Designing a small binder for an AbrB/MazE/SpoVT family protein

The surface this binder covers is a set of strands and neighbouring loops on an AbrB/MazE/SpoVT family DNA-binding domain-containing protein from a Saprospiraceae bacterium. It offers a cluster of arginines, several acidic side chains, and patches of aliphatic and aromatic residues.

The target sequence is: MKLRTNKNSLRLRLSQKEVASFQQYGSIEECVNFSDQNSDCLRYSLIQADHEQISVTFINNHIRVYVPLAIASKWFADDQIGFDARILLKGEDYLYVLVEKDYQCLVDRPNEDESNNFPNPNAAKC

The starting design, a minibinder of 74 residues, meets this surface mainly with three strands, a loop and a helix. Its sequence is: GSKEKKYVVDKSRFPNIALKIISELELPDLYRVVFTLTDIKNPERSKTNQFFADEDEDDYFNATIEYHLEKFAQ

Predicted structure:
């Protein structure tokens, strides 16, 4: 699961297997280990929840993105790319949240496992 | 100035699919991309979708459009 930030935004991209895992188990989580200490990790999770709106928490080095069941169910359809939300902060400020499927081309990337990406029918043209 | 994202449909592979793209900035350097695929011979068959791409994400932009072109052609 790829985590990306730019300005005040939070973006998650899931491979085909990661979307299937999220659908099957209701959540998916990864961590970035900063040391051998178990407490020195940044956790980030995508979690299906019985909520009306997308919400985000950041507590104890853990980013949790809560996705309403209705939004998640719609997103599991093959033709649905992603979903987004603006989480209002103070004044006119907001956190922009984006969750998407990863369709990147299956070009050789030795440091990535591309077997989990959605198939690109024209990979030879990349 | 800003550069608009574009995609050129390979007409030898997709001779009967029209692609329309509208892109707008959502945040600095982040584009909301709305695209519509239409069957030229049966225009009632049309599909609109959206996704987001940075200015430096041409590979993701191209892969996303191409995947949905292939699915629409099937």
């Amino acid at each position: 699961m790829k985590l990306r930030t730019n300005k005040n935004s939070l973006r998650l991209r899931l491979s085909q297997k990661e979307v299937a895992s999220f659908q099957q188990y209701g959540s998916i989580e990864e961590c970035v280990n900063f040391s051998d200490q178990n407490s020195d990790c940044l956790r980030y999770s995508l979690i299906q929840a019985d909520h009306e709106q997308i919400s985000v928490t950041f507590i104890n080095n853990h980013i949790r993105v809560y996705v309403p069941l209705a939004i998640a169910s719609k997103w599991f359809a093959d033709d649905q790319i992603g979903f987004d939300a603006r989480i209002l902060l103070k004044g006119e400020d907001y956190l922009y949240v984006l969750v998407e499927k990863d369709y990147q081309c299956l070009v050789d990337r030795p440091n990535e496992d591309e077997s989990n990406n959605f198939p690109n029918p024209n990979a030879a043209k990349c | 100035g800003s550069k608009e994202k574009k995609y050129v449909v390979d007409k030898s592979r997709f001779p009967n699919i029209a692609l329309k793209i509208i892109s707008e900035l959502e945040l600095p350097d982040l584009y909301r991309v709305v695209f519509t695929l239409t069957d030229i011979k049966n225009p009632e068959r049309s599909k609109t979708n959206q996704f987001f791409a940075d200015e430096d994400e041409d590979d993701y932009f191209n892969a996303t459009i191409e995947y949905h072109l292939e699915k629409f052609a099937q």

Nothing here comes from a laboratory measurement; all structures and effects on binding are computed. Each mutant is made from the reference, the best design so far, and compared with it. At first the reference is the starting design.

The binder's loop residue R13 lies near the target's K125, another positive charge. How does R13Y rate as a modification to binding?

Prediction: Very harmful, most likely. The mutant cannot be placed on the target with any confidence. Removing a charge from beside a like charge might seem helpful, and the contacts do not explain why this substitution fares so poorly. The binder keeps R13.

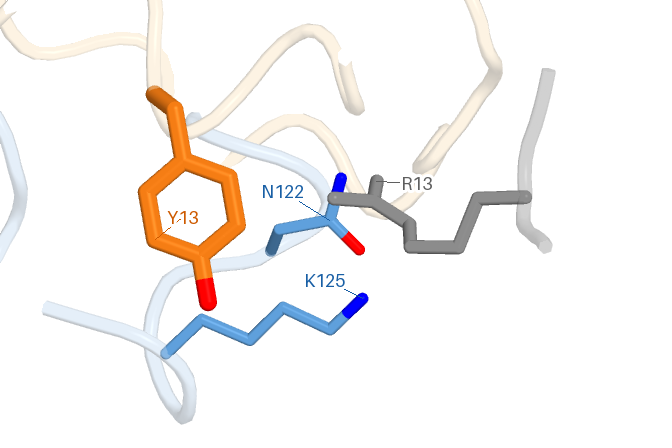
R13Y overlaid on the reference pose near target N122 and K125, with the old side chain in gray, the new one in orange and target residues in blue. Each close-up shows one of several predicted models, with close polar atoms joined by dashes; the text counts only contacts that most of the models share.

F51, on the binder's third strand, rests against the target's I81. For binding, is the F51L mutant an upgrade or a downgrade?

Prediction: A large downgrade. No reliable bound arrangement emerges. Leucine is still hydrophobic, so the size or flat shape of the phenyl ring probably matters, either for covering I81 or for supporting the binder's own fold. F51 stays.

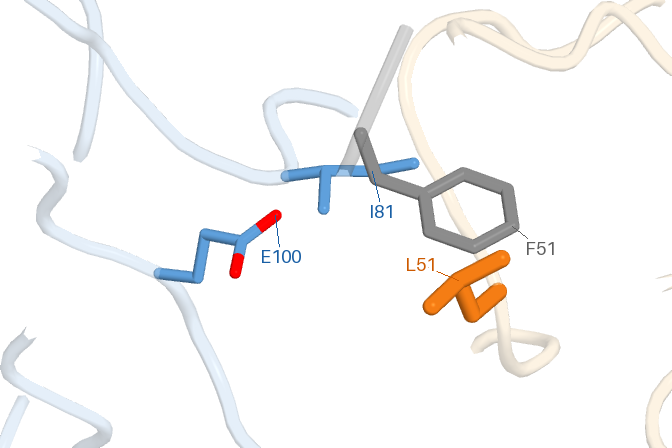
F51L overlaid on the reference pose, with target I81 and E100.

The binder's D54 sits in a loop and forms salt bridges with the target's R4 and R11. What consequence does D54S have for binding?

Prediction: Binding becomes stronger. S54 makes a hydrogen bond to R11 in place of the salt bridges, and elsewhere the binder's Y67 loses its hydrogen bond to target D78. These changes alone would not suggest a gain. Perhaps the smaller serine fits the loop better, or eases repulsion among the binder's nearby acidic residues. The D54S mutant becomes the reference.

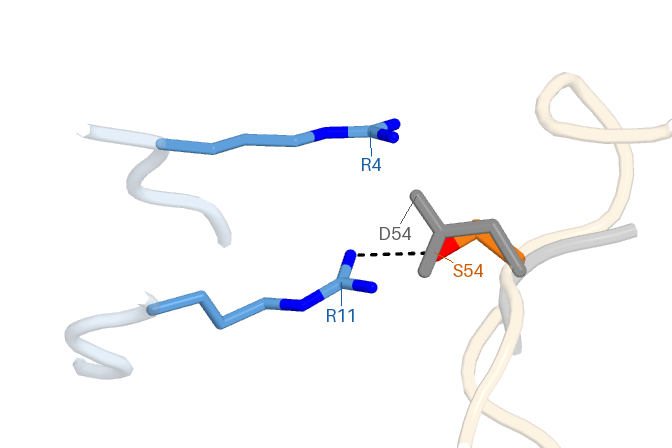
D54S beside the target's R4 and R11.

In the same binder loop, E57 lies against the target's R4 and forms salt bridges with R4, R11 and R13 of the target. Which word fits the binding of the E57Q mutant, stronger or weaker?

Prediction: Much weaker. Q57 still touches R4 and hydrogen bonds to the same arginines, but it carries no charge. Elsewhere, binder R32 comes close to the like-charged target R86, and binder H68 meets target D79. Since glutamine has nearly the shape of glutamate, the missing negative charge is the likeliest cause. E57 is retained.

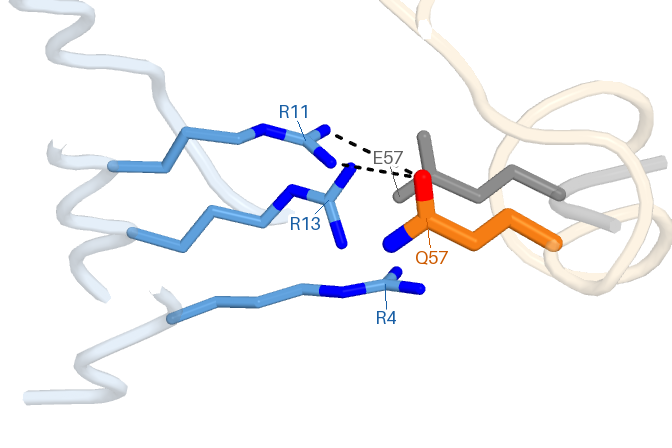
E57Q among the target's R4, R11 and R13.

K47, on the binder's third strand, forms a salt bridge with the target's D79. A quick check on K47R: gain, loss, or wash?

Prediction: Loss. R47 finds no lasting partner on the target. The binder's Y60 also loses contact with target E100, although its Y67 regains the hydrogen bond to target D78. The charge is unchanged, which suggests that arginine's longer side chain and broad tip cannot settle where lysine does. The reference keeps K47.

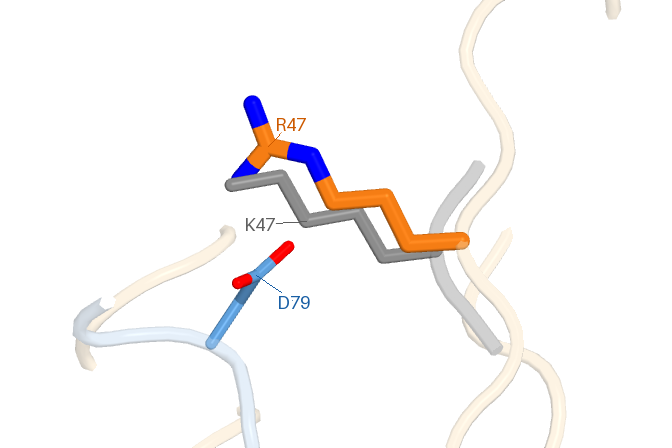
K47R with the target's D79.

Back at the binder's F51, the ring lies on the target's I81. How does F51R rate as a change to binding?

Prediction: Very harmful, in all likelihood. The modelled complex is too uncertain to assign contacts to R51. A charged group is costly to bury against an aliphatic side chain, and, as with leucine, the loss of the ring may be enough to unsettle the interface. The substitution is dropped.

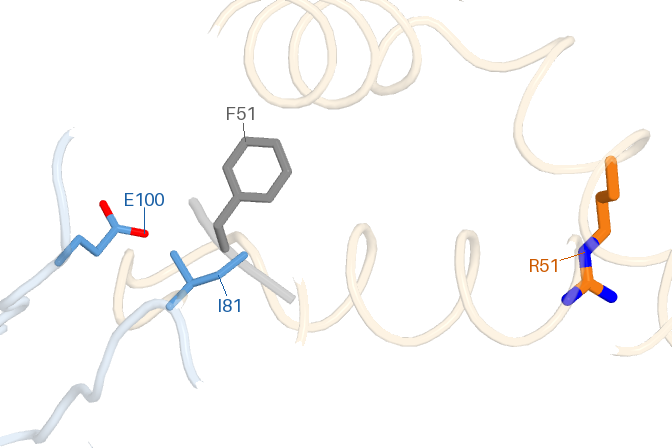
F51R superimposed on the reference pose, with target I81 and E100.

F51N puts a small, neutral amide in place of that same binder ring next to target I81. Is this mutant an upgrade or a downgrade for binding?

Prediction: A steep downgrade. Again the binder has no trustworthy position on the target. An aliphatic, a charged and a neutral polar replacement all fare badly, so the common cause is probably the absence of the large aromatic side chain. F51 remains.

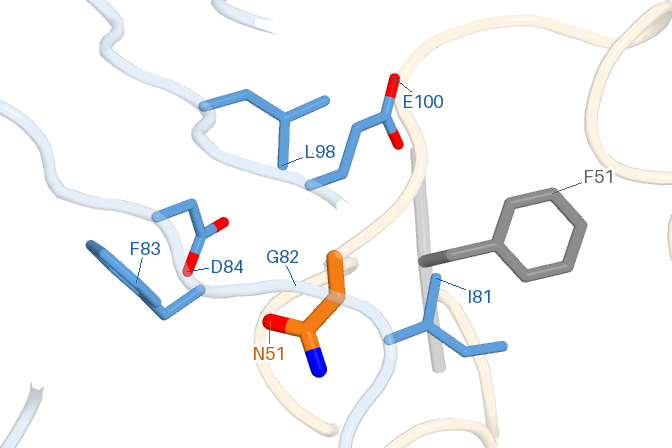
F51N with target residues including I81, F83, D84, L98 and E100.

F35, on the binder's second strand, also touches the target's I81. What does F35W do to binding?

Prediction: Binding becomes weaker. W35 keeps the contact with I81, but E66 in the binder's helix no longer touches target V107. The bulkier indole may nudge the helix out of place while adding nothing useful of its own. The reference keeps F35.

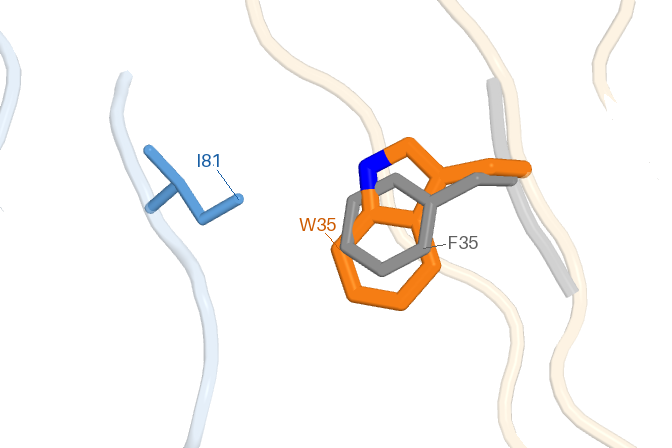
F35W next to the target's I81.

F52, on the binder's third strand, sits against the target's D84, L98 and E100, and makes a backbone hydrogen bond to E100. Does the F52I mutant bind more strongly or more weakly?

Prediction: More weakly. I52 preserves the backbone bond, but its side chain reaches only L98. Binder S54, E66 and Y67 lose their respective contacts with target R11, V107 and L106, while binder A63 gains one with target Y103 and Y67 bonds to target D78. The shorter, branched isoleucine seems to cover too little surface, letting the binder shift. F52 stays.

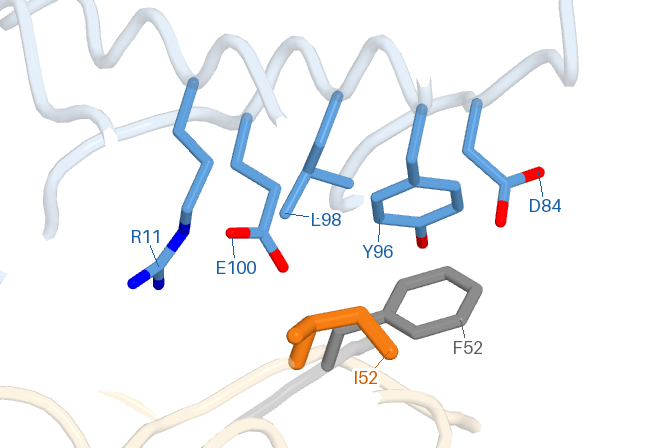
F52I with the target's R11, D84, Y96, L98 and E100.

E70, in the binder's helix, only grazes the target's D108. Is E70K a gain, a loss, or a wash?

Prediction: A gain. K70 makes no persistent contact in this mutant, and the binder's E26 stops touching target Y96. A plausible reason is electrostatic: replacing a negative charge near D108 with a positive one turns repulsion into attraction, even without a fixed pairing. The reference is now D54S/E70K.

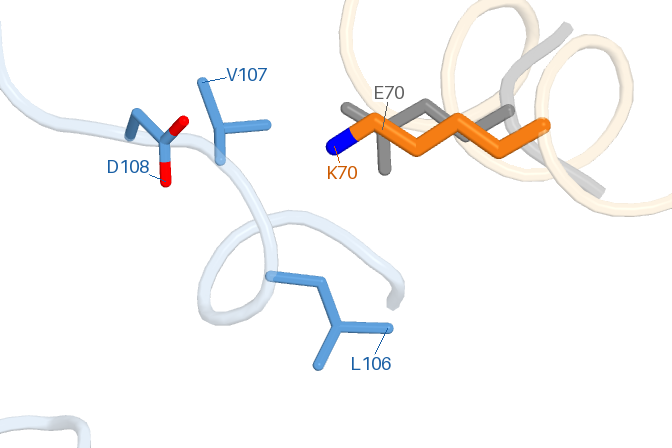
E70K near the target's L106, V107 and D108.

In this new reference, the binder's K47 both leans on the target's D79 and forms a salt bridge with it. How does K47R rate on this background?

Prediction: Most likely very harmful. R47 again fails to hold on to the target. Binder K71 loses its own salt bridge to D79, and binder Y60 and A63 part from target E100 and Q104, respectively. Binder E26 and F52 pick up contacts with target Y96, while binder R32 nears the positive target R86. A loss on both backgrounds supports the idea that lysine's shape matters here. K47 is kept.

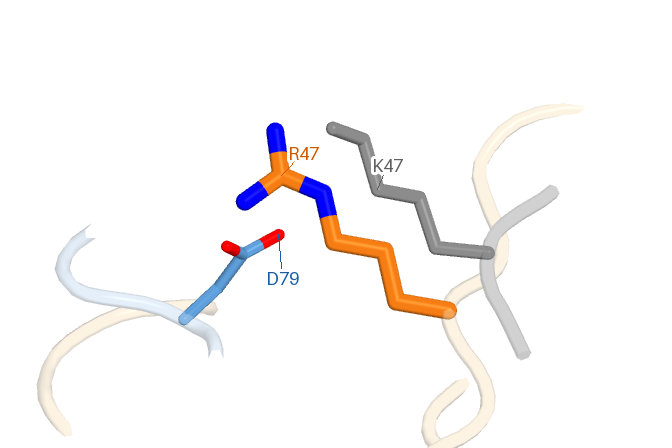
K47R shown alongside target D79.

Y60, in the binder's helix, lies against the target's R13, E100 and Q104 and hydrogen bonds to the backbone of target K101. For binding, is Y60L an upgrade or a downgrade?

Prediction: A downgrade. L60 still touches R13 and Q104 but gives up E100 and the bond to K101. Binder F52 loses its backbone hydrogen bond to target R13 and its contact with target D84, and both it and binder E26 now touch target Y96. Tyrosine probably suits this polar site because it combines a broad ring with a hydroxyl, and leucine has neither. Y60 remains.

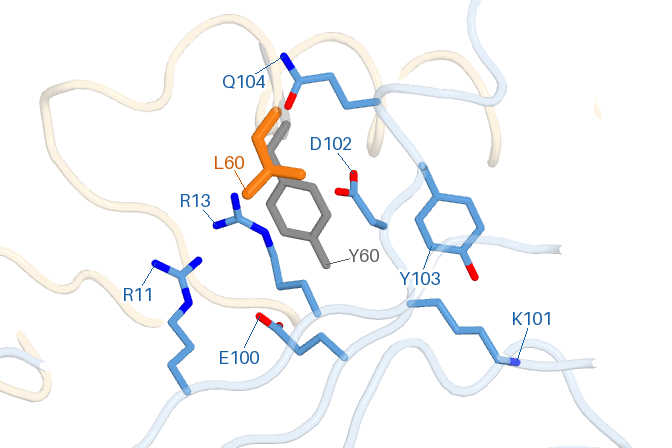
Y60L with target R11, R13 and the stretch from E100 to Q104.

The binder's K5 lies in a loop and has no regular contact with the target. What effect does K5Y have on binding?

Prediction: Binding becomes stronger. Y5 does not engage the target either. Elsewhere, binder H68 gains a hydrogen bond to target Y103, while binder F52 loses contact with target D84 and binder K71 loses its salt bridge to target D78. The effect is presumably indirect, and the contacts offer no clear explanation. The reference becomes K5Y/D54S/E70K.

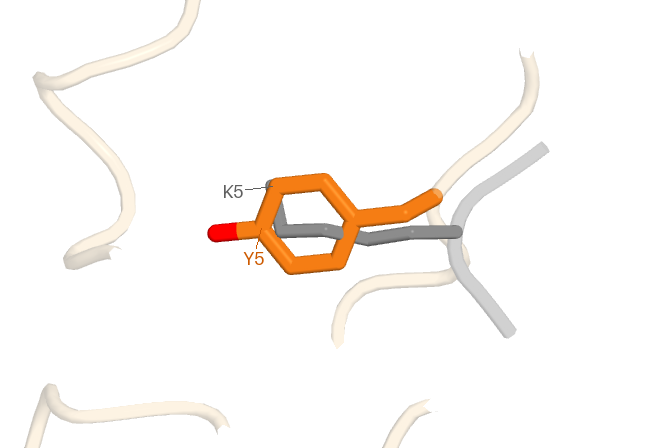
K5Y, with no target residue near enough to be drawn.

The binder's loop residue S54 hydrogen bonds to the target's R11. Which describes binding after S54N, stronger or weaker?

Prediction: Weaker. N54 hydrogen bonds to target R4 as well as R11, and binder D29 gains a hydrogen bond to target N6, so added bonds do not guarantee a better design. Asparagine and aspartate are similar in size and each trails serine, which suggests that this position prefers a small side chain. S54 stays.

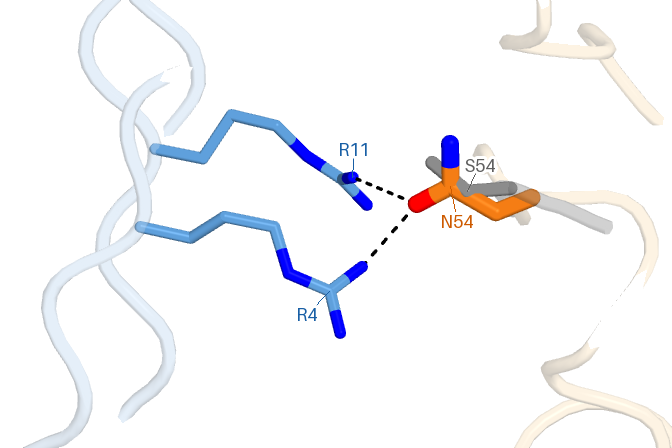
S54N beside the target's R4 and R11.

The binder's E57 still rests on target R4 and pairs its charge with target R4, R11 and R13. A quick check on E57W: gain, loss, or wash?

Prediction: A large loss. W57 lies against R4 and R13, but the salt bridges vanish, as does the bond from binder S54 to R11. A new hydrogen bond from binder N49 to the backbone of target I81 and a contact between binder F52 and target Y96 do not make up for it. Together with E57Q, this points to a need for negative charge. E57 is retained.

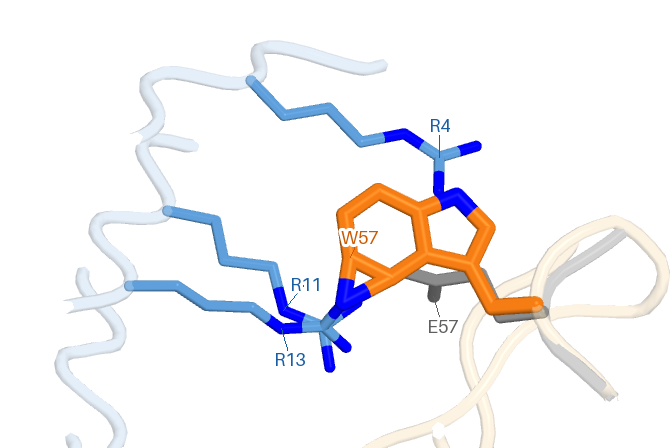
E57W with the target's R4, R11 and R13.

Y67, in the binder's helix, nestles against the target's Y103 and L106. How does Y67R rate as a modification to binding?

Prediction: Very harmful, most likely. R67 keeps contact with Y103 but not L106, and binder H68 loses its hydrogen bond to Y103. This largely nonpolar patch of target loop probably suits a rigid ring better than a flexible, charged chain. The reference keeps Y67.

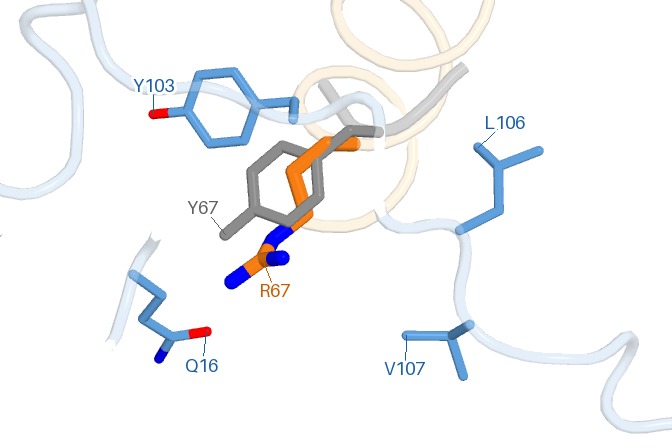
Y67R with the target's Q16, Y103, L106 and V107.

D56, in the binder's acidic loop, forms a salt bridge with the target's R4. Is the D56L mutant an upgrade or a downgrade for binding?

Prediction: A large downgrade. L56 has no stable contact with the target, and binder S54 loses its hydrogen bond to target R11, though binder F52 gains contact with target Y96. The aspartate likely helps hold the whole loop against the arginines, which leucine cannot do. D56 stays.

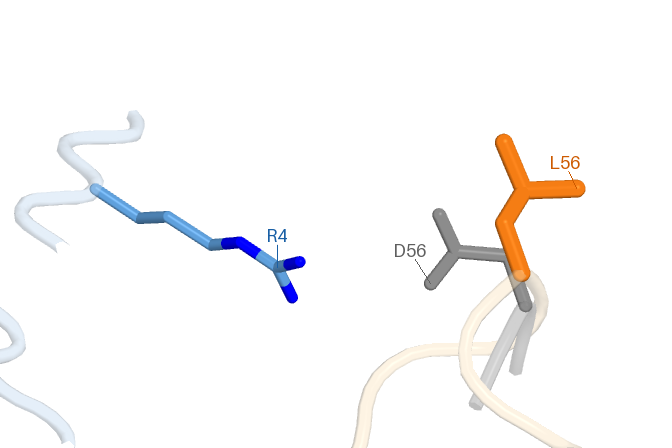
D56L near the target's R4.

The best design overall is K5Y/D54S/E70K, which is predicted to bind far better than the starting design. Its sequence is: GSKEYKYVVDKSRFPNIALKIISELELPDLYRVVFTLTDIKNPERSKTNQFFASEDEDDYFNATIEYHLKKFAQ

Its interface is modelled with confidence. In this complex the binder's K70 does form a salt bridge with the target's D108, in keeping with the electrostatic reading of E70K.

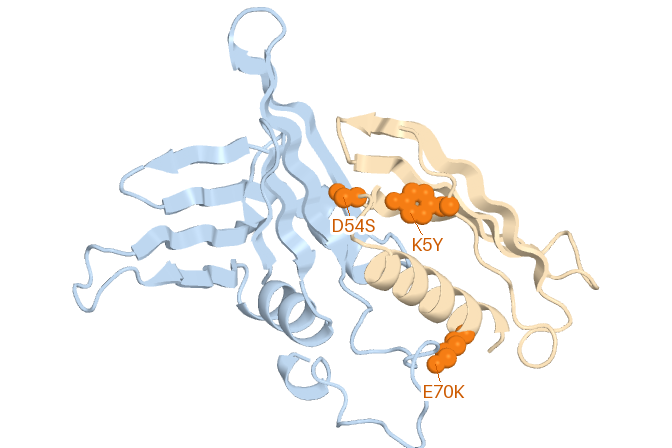
The whole final complex, with the target in pale blue, the binder in pale orange and the side chains changed by K5Y/D54S/E70K as orange spheres.

Against this target, the predictions favor a binder that matches each charged region locally. The target's R4, R11 and R13 call for an acidic loop, with binder D56 and E57 supplying charge and a small serine at position 54. The target's D79 and D108 are best met, among the residues tried, by lysines at binder positions 47 and 70. Binder E26 and R32 also pair with target R86 and D84, respectively, though no substitution tests them. Tyrosine at binder position 5 is favored for reasons that remain unclear.

The predictions also favor aromatic rings of the appropriate size on the binder: F35 and F51 over target I81, F52 over target L98 and E100, Y60 by target R13 and Q104 with a bond to the K101 backbone, and Y67 on target Y103 and L106. They argue against trading the rings at 51, 52, 60 or 67 for nonaromatic side chains, enlarging F35 or S54, removing the charge of D56 or E57, and treating arginine as a stand-in for K47.